# Mutating a minibinder against a hydrogenase maturation protease

The target is a hydrogenase maturation protease from a Myxococcales bacterium. Proteases of this family trim the large subunit of nickel-iron hydrogenases during their assembly.

Target sequence: MSLKIVGLGHVARGDDGVGLRVIEALRVQQLPADVSLLCASDGAALLELLEPESGFVLVDAVADPEHIGRLHILEPAALRVGAGPARRSGTSSHALGVAESLGIALALEQVDARRVKLLGVGIDPARCRSLCTELSPEVRAAIAPASLEAVRIAARLRSH

The binder was a 94-residue miniprotein.

Starting binder sequence: MRKKGEEFKFSEQDVLIIKKVIERAFGYKVRTKDAEKVVKALEVLFNEYGYENPQEVIEELIEALKEARNVSSRREKERILEDFVRRMKRRKRR

Here is the predicted structure of the unmutated complex.
Amino acid sequence: MSLKIVGLGHVARGDDGVGLRVIEALRVQQLPADVSLLCASDGAALLELLEPESGFVLVDAVADPEHIGRLHILEPAALRVGAGPARRSGTSSHALGVAESLGIALALEQVDARRVKLLGVGIDPARCRSLCTELSPEVRAAIAPASLEAVRIAARLRSH
Amino acid sequence: MRKKGEEFKFSEQDVLIIKKVIERAFGYKVRTKDAEKVVKALEVLFNEYGYENPQEVIEELIEALKEARNVSSRREKERILEDFVRRMKRRKRR
């Protein structure tokens, strides 16, 4: 089984780009040969990557303004129900986003739900309203532990 | 003034998402123009038939696509989608 760590988000949105920054941090590390690093900025790009035979660790920002930088390990269903932390700030309320695309893929069995985990990094969406590439100190400090956790999650998926 | 709210429209990115969803369910590539026809029907259903959010109409599409996976003929898959739109309109029509 191949394992894919996918960074989600948009680099010009500050802390909302943390998933992409985790991928950047992982690229300079030695990783197991069965781990691939990918990025997806929208739902169509994510759907291109999803398949039932691979394991996936999706790294994204989640709304957690009271615990900025906190790591969340979530099941894919938590994103679909819409009751969890906000995934991206500034997106249209009418657009199909990354979370909706994942939910569709799961419902159509285009990815194996047992082989997908979300690693969320808590952010304050209010900090993402202006265009910038800089991370809040709390979110920047979370990159190293998020990178380690992403690899650990991938290792756990390998044994299933 | 209650009528000046804009009608909901799916974005170009949403069309690409729906196109990919259909292609993965059918097992073959479809043209963007064909996906746009499905999206247009979903917009009509959402705007005219009392759905609360776009996810609700997408979930109905997902169920139709699950049915389409169970047939091998391209014509039958496409007919399932056409019948889905017609059934949805009939269910909600006053």

The site on the target was largely nonpolar. One helix contributed Gly43, Ala44, Leu47 and the acidic Glu48, and another contributed Ile104, Ala107 and Leu108. Adjoining loops supplied Leu50, His94, Ala95, Leu96 and Gln110. The starting binder met this surface mainly with its first and third helices.

All structures and binding outcomes here are computer predictions, not laboratory measurements. Each variant was made from the best design up to that point, called the reference, and compared with it.

## K66F

Lys66, in the binder's third helix, formed a hydrogen bond to the backbone of target Ala107. The first variant replaced it with phenylalanine.

This mutation was expected to hurt binding badly, and the starting design remained the reference. The variant could not be placed on the target with confidence, so its contacts were unknown. A phenyl ring cannot donate a hydrogen bond, and it may also have been too rigid and bulky for a spot that accommodated a flexible lysine.

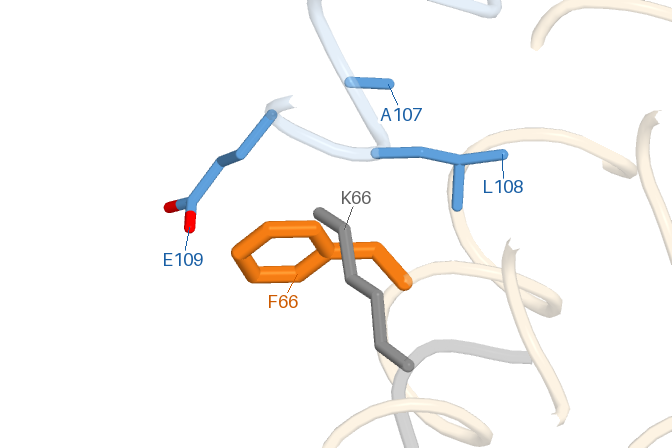
K66F is shown near target Ala107, Leu108 and Glu109, with the old side chain in gray, the new one in orange and the target's residues in blue. Each close-up shows one of several predicted models, with close polar atoms joined by dashes; the text counts only contacts that most of the models share.

## I58T

Also in the third helix, binder Ile58 rested against target Leu96 and Ile104. It was changed to threonine, which is likewise branched at the beta carbon but is smaller and carries a hydroxyl.

The change was expected to hurt a great deal and was not kept. No reliable binding arrangement emerged. Threonine probably filled less of the space between the two aliphatic side chains, while bringing in a polar group that neither could hydrogen-bond with.

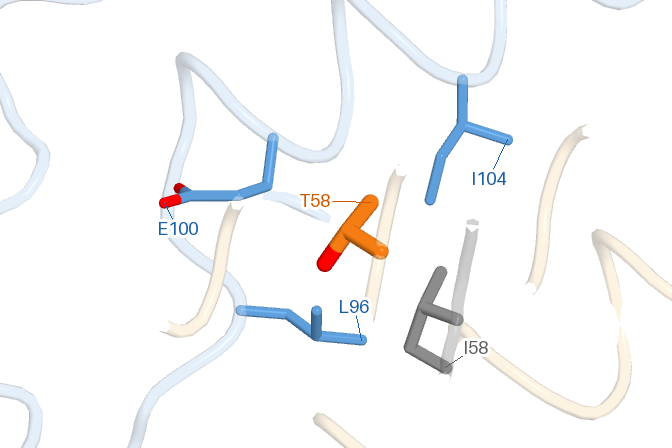
I58T is shown with target Leu96, Glu100 and Ile104.

## K66Y

Binder Lys66, with its hydrogen bond to the target's Ala107 backbone, was next replaced by tyrosine, an aromatic residue that can donate a hydrogen bond.

Tyrosine, too, was expected to hurt severely, leaving the reference unchanged. The prediction again failed to settle on a trustworthy complex. The added hydroxyl was no remedy, which suggested that the ring's shape or the missing positive charge mattered more than simply having a donor.

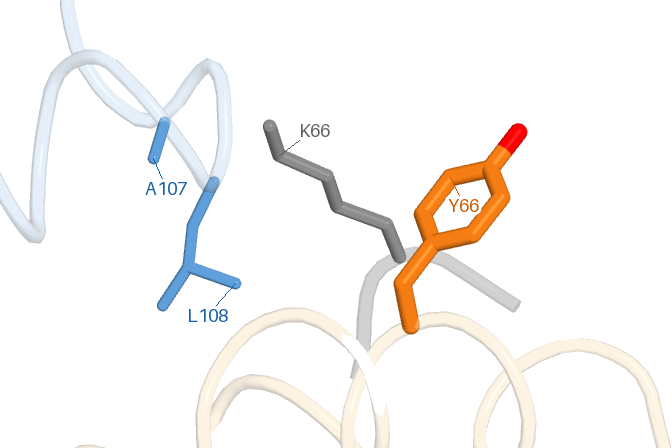
K66Y is shown beside target Ala107 and Leu108.

## R24K

Arg24, in the binder's first helix, hydrogen-bonded to the backbone of target Leu47 and Leu50. It also lay against Gln110 and formed a hydrogen bond with it. Lysine kept the positive charge at this position.

The swap was expected to help, and this variant became the reference. Lys24 retained both backbone hydrogen bonds and the packing against Gln110, but gave up the hydrogen bond to that residue. With nothing added, the contacts did not explain the gain. Perhaps a compact amino group fitted among the backbone carbonyls more easily than arginine's broad guanidinium.

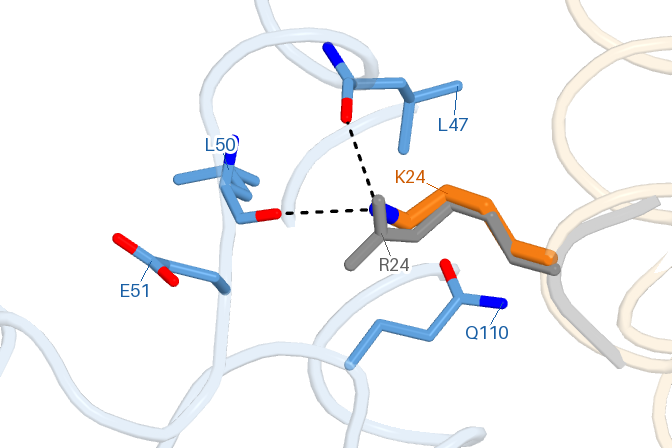
R24K is shown among target Leu47, Leu50, Glu51 and Gln110.

## F8M

Binder Phe8 sat in the loop before the first helix and touched target Ala95. It was mutated to methionine, which is also nonpolar but more flexible.

Methionine was expected to hurt binding, so phenylalanine stayed. Met8 still reached Ala95, and the contacts alone gave no reason for the decline. A flat, rigid ring may have covered the small alanine better, or held the binder's loop more steadily.

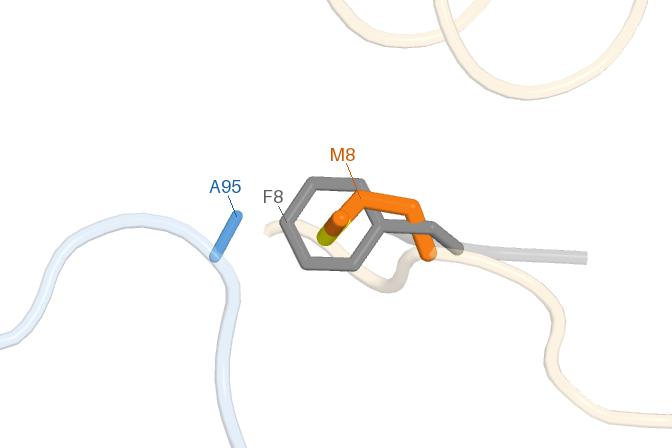
F8M is shown near target Ala95, with the old binder superimposed on the new pose.

## F10Y

In the same binder loop, Phe10 also leaned on target Ala95. Changing it to tyrosine added only a hydroxyl at the tip of the ring.

That small addition was expected to hurt greatly and was discarded. The variant had no dependable position on the target. One plausible reading was that the ring occupied a snug, nonpolar space, where a hydroxyl would either collide with its neighbors or be buried without a partner.

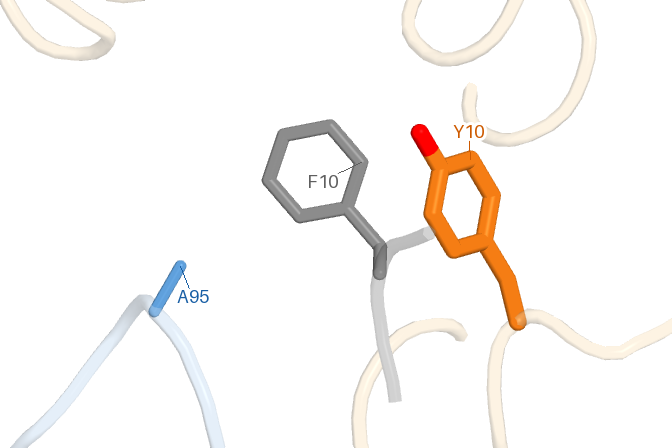
F10Y is shown near target Ala95, with the variant superimposed on the earlier design's pose.

## I17V

Ile17, in the binder's first helix, fitted against target Gly43, Ala44 and Leu96. Valine shortened this side chain by a single carbon.

The trim was expected to help substantially, and the new reference carried it along with R24K. Val17 touched the same target residues, so the explanation probably lay in the quality of the fit. Glycine and alanine leave a helix's backbone close to its surface, and isoleucine may have been slightly too large to let the binder settle against it.

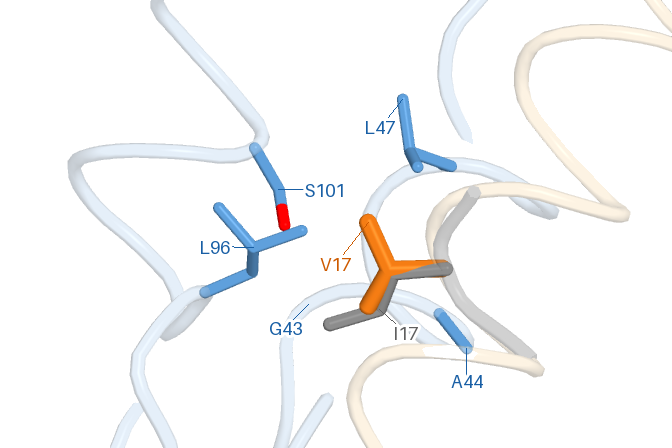
I17V is shown with target Gly43, Ala44, Leu47, Leu96 and Ser101.

## D14N

Binder Asp14, in the first helix, nestled against target His94, Ala95 and Leu96 and hydrogen-bonded to the backbone of the latter two. It was replaced by asparagine, which has nearly the same shape but no charge.

The amide was expected to hurt markedly, and aspartate was retained. Asn14 kept only the packing and backbone hydrogen bond with Leu96. Elsewhere, binder Gln13 lost its packing against His94, and binder Pro54 lost touch with Ala95. A carboxylate can accept hydrogen bonds from backbone NH groups through both oxygens, whereas asparagine trades one of those oxygens for a donor. This likely loosened the hold on the whole target loop.

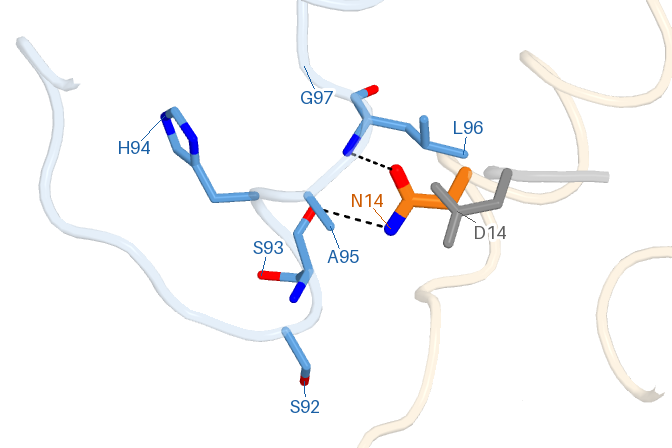
D14N is shown along the target stretch from Ser92 to Gly97, including His94, Ala95 and Leu96.

## K20E and K24E

Both of these lysines in the binder's first helix lay against target Leu47. Lys20 also formed a salt bridge with Glu48, while Lys24 touched Gln110 and hydrogen-bonded to the backbone of Leu47 and Leu50. The variant turned both into glutamate.

Together, the charge reversals were expected to hurt heavily, and neither was adopted. No convincing complex was predicted. Glu20 would presumably repel target Glu48, and Glu24 could not donate hydrogen bonds to backbone carbonyls. Because the mutations came together, their separate costs remained unknown.

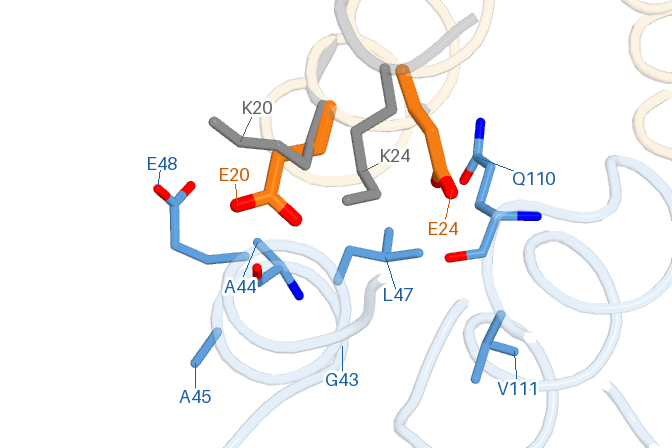
K20E and K24E are shown near target Ala44, Leu47, Glu48 and Gln110, with the variant superimposed on the earlier design's pose.

## K66Y with Val17 and Lys24 in place

In the current reference, binder Lys66 only grazed target Ala107 and Leu108. Tyrosine was tried here again.

Once more it was expected to hurt badly, and lysine stayed. The variant's placement was too uncertain to interpret. Since this reference already lacked the hydrogen bond to Ala107, losing that bond could not account for all the results at position 66. A poorly fitting ring or the loss of charge remained possible causes, though the contacts established neither.

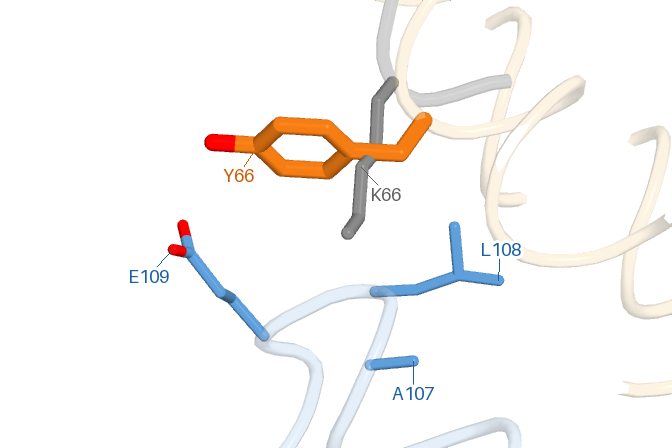
K66Y is shown next to target Ala107, Leu108 and Glu109.

## L16G

Leu16, in the binder's first helix, made only glancing contact with target Ala44. Glycine removed its side chain entirely.

The mutation was expected to make little difference, and the reference stood. Gly16 remained in marginal contact with Ala44. The leucine apparently contributed little to the interface, and even glycine's tendency to destabilize helices carried no evident penalty here.

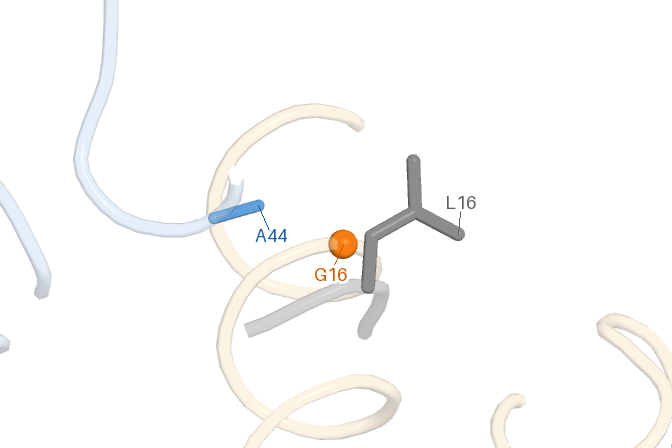
L16G is shown beside target Ala44.

## V21A and Q55F

Val21, in the binder's first helix, pressed against target Leu47 and Ile104, while Gln55, in the third helix, just brushed Glu100. This variant shrank the former to alanine and enlarged the latter to phenylalanine.

The pair was expected to help, and both mutations entered the reference. Phe55 packed against target Val81, Glu100 and Ile104, whereas Ala21 only skimmed Leu47, Ile104 and Leu108. Binder Lys20 gained packing against Glu48, and binder Ile62 lost its contact with Leu108. The ring may have buried more nonpolar surface, and the alanine may have let the helix shift into a better fit. Neither mutation was tried alone, so neither could be given the credit.

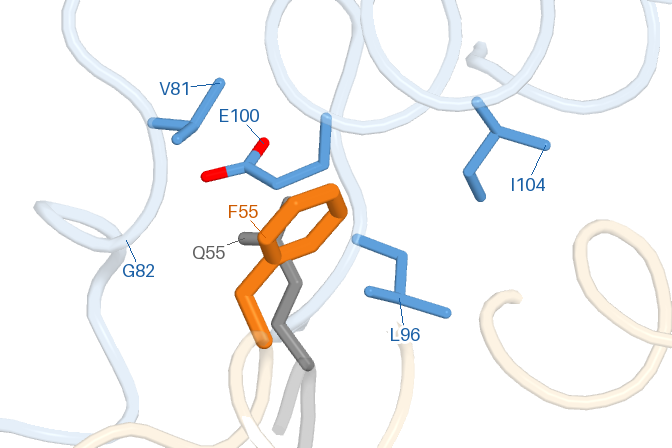
Q55F is shown with target Val81, Gly82, Leu96, Glu100 and Ile104.

## Q13F

Gln13, in the binder's first helix, lay against target His94 and hydrogen-bonded to it. It was mutated to phenylalanine.

Binding was expected to stay about the same, so the change was not carried forward. Phe13 still touched His94 but could not form the hydrogen bond. Contact between the rings may have offset that loss, or the bond may have been worth little in competition with water.

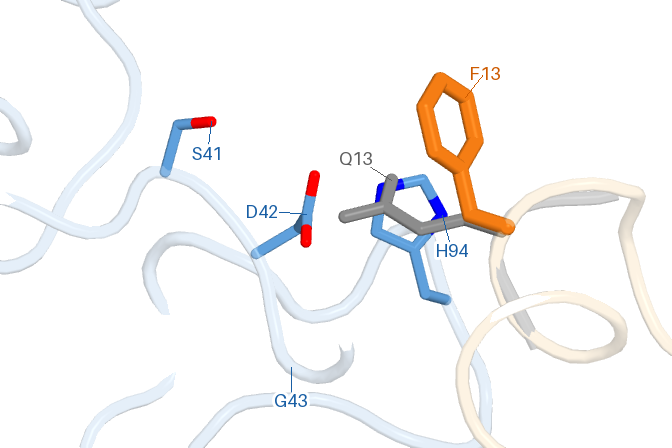
Q13F is shown near target Ser41, Asp42, Gly43 and His94.

## F10G

By this stage, Phe10 in the binder's loop contacted both Ala95 and Leu96 of the target. The variant replaced it with glycine.

Removing the ring was expected to hurt severely, and Phe10 was kept. The binder could no longer be confidently positioned. Glycine probably left a nonpolar gap and made the loop floppier. Taken with the tyrosine result, this suggested a space closely matched to phenylalanine.

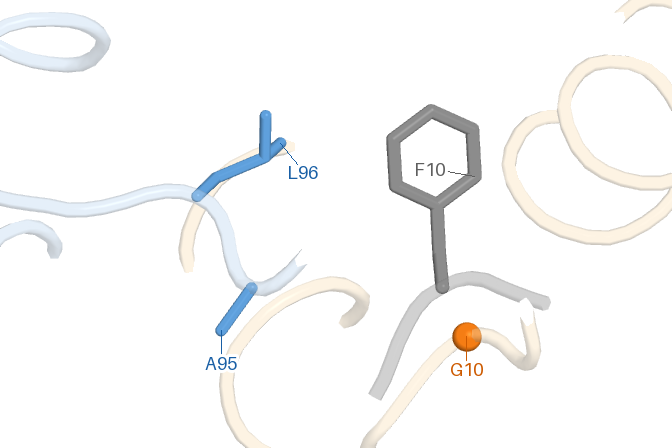
F10G is shown with target Ala95 and Leu96.

## E7Q

Glu7, in the same binder loop, had no persistent contact with the target. Glutamine removed its charge while preserving its size.

This was expected neither to help nor to hurt appreciably, and the reference was unchanged. Gln7 also stayed clear of the target, which probably explained the indifference. Binder Ser11 lost a hydrogen bond to target His94, without an evident cost.

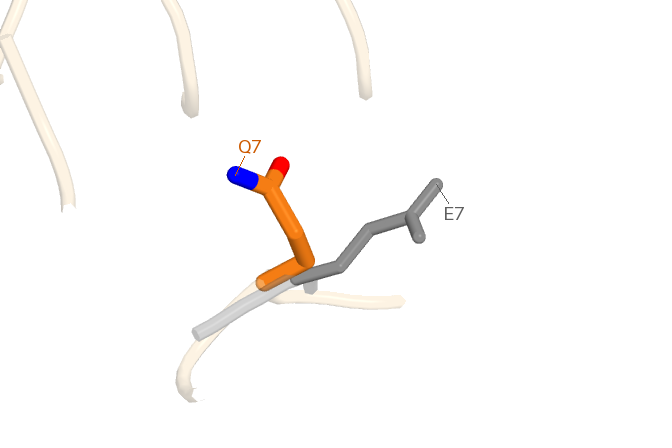
E7Q is shown with no target residue close enough to be drawn.

## The final design

The best design overall carried I17V, V21A, R24K and Q55F. It was predicted to bind far better than the starting design, and its interface was modelled with confidence.

Final binder sequence: MRKKGEEFKFSEQDVLVIKKAIEKAFGYKVRTKDAEKVVKALEVLFNEYGYENPFEVIEELIEALKEARNVSSRREKERILEDFVRRMKRRKRR

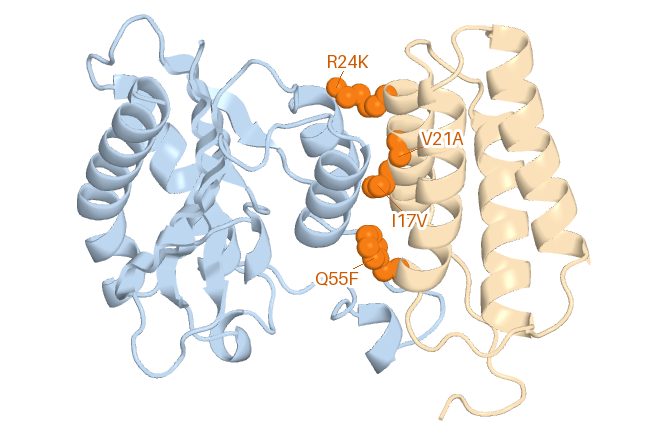
The whole final complex is shown with the target in pale blue, the binder in pale orange and the side chains that differ from the start as orange spheres.

## What this target wants from a binder

Around the target's His94 to Leu96 loop, the predictions favored aspartate at binder position 14 to engage the backbone, with phenylalanines at 8 and 10 covering the nonpolar side chains. Against target Gly43 and Ala44, they preferred valine to the larger isoleucine at 17.

Near target Leu47, Glu48 and Leu50, they favored positive charge, with Lys20 forming the salt bridge and Lys24 bonding to the backbone. Across Leu96 and Ile104 they favored nonpolar packing, with isoleucine at 58 and the combination of Ala21 and Phe55. Binder Ile18, Ile62, Leu65 and Arg69 also contacted the target in the final model, but were never varied.

The predictions argued against asparagine at 14, threonine at 58, methionine at 8, tyrosine or glycine at 10, paired glutamates at 20 and 24, and aromatic rings in place of Lys66. Positions 7, 13 and 16 tolerated the substitutions tried, making them reasonable places to explore further.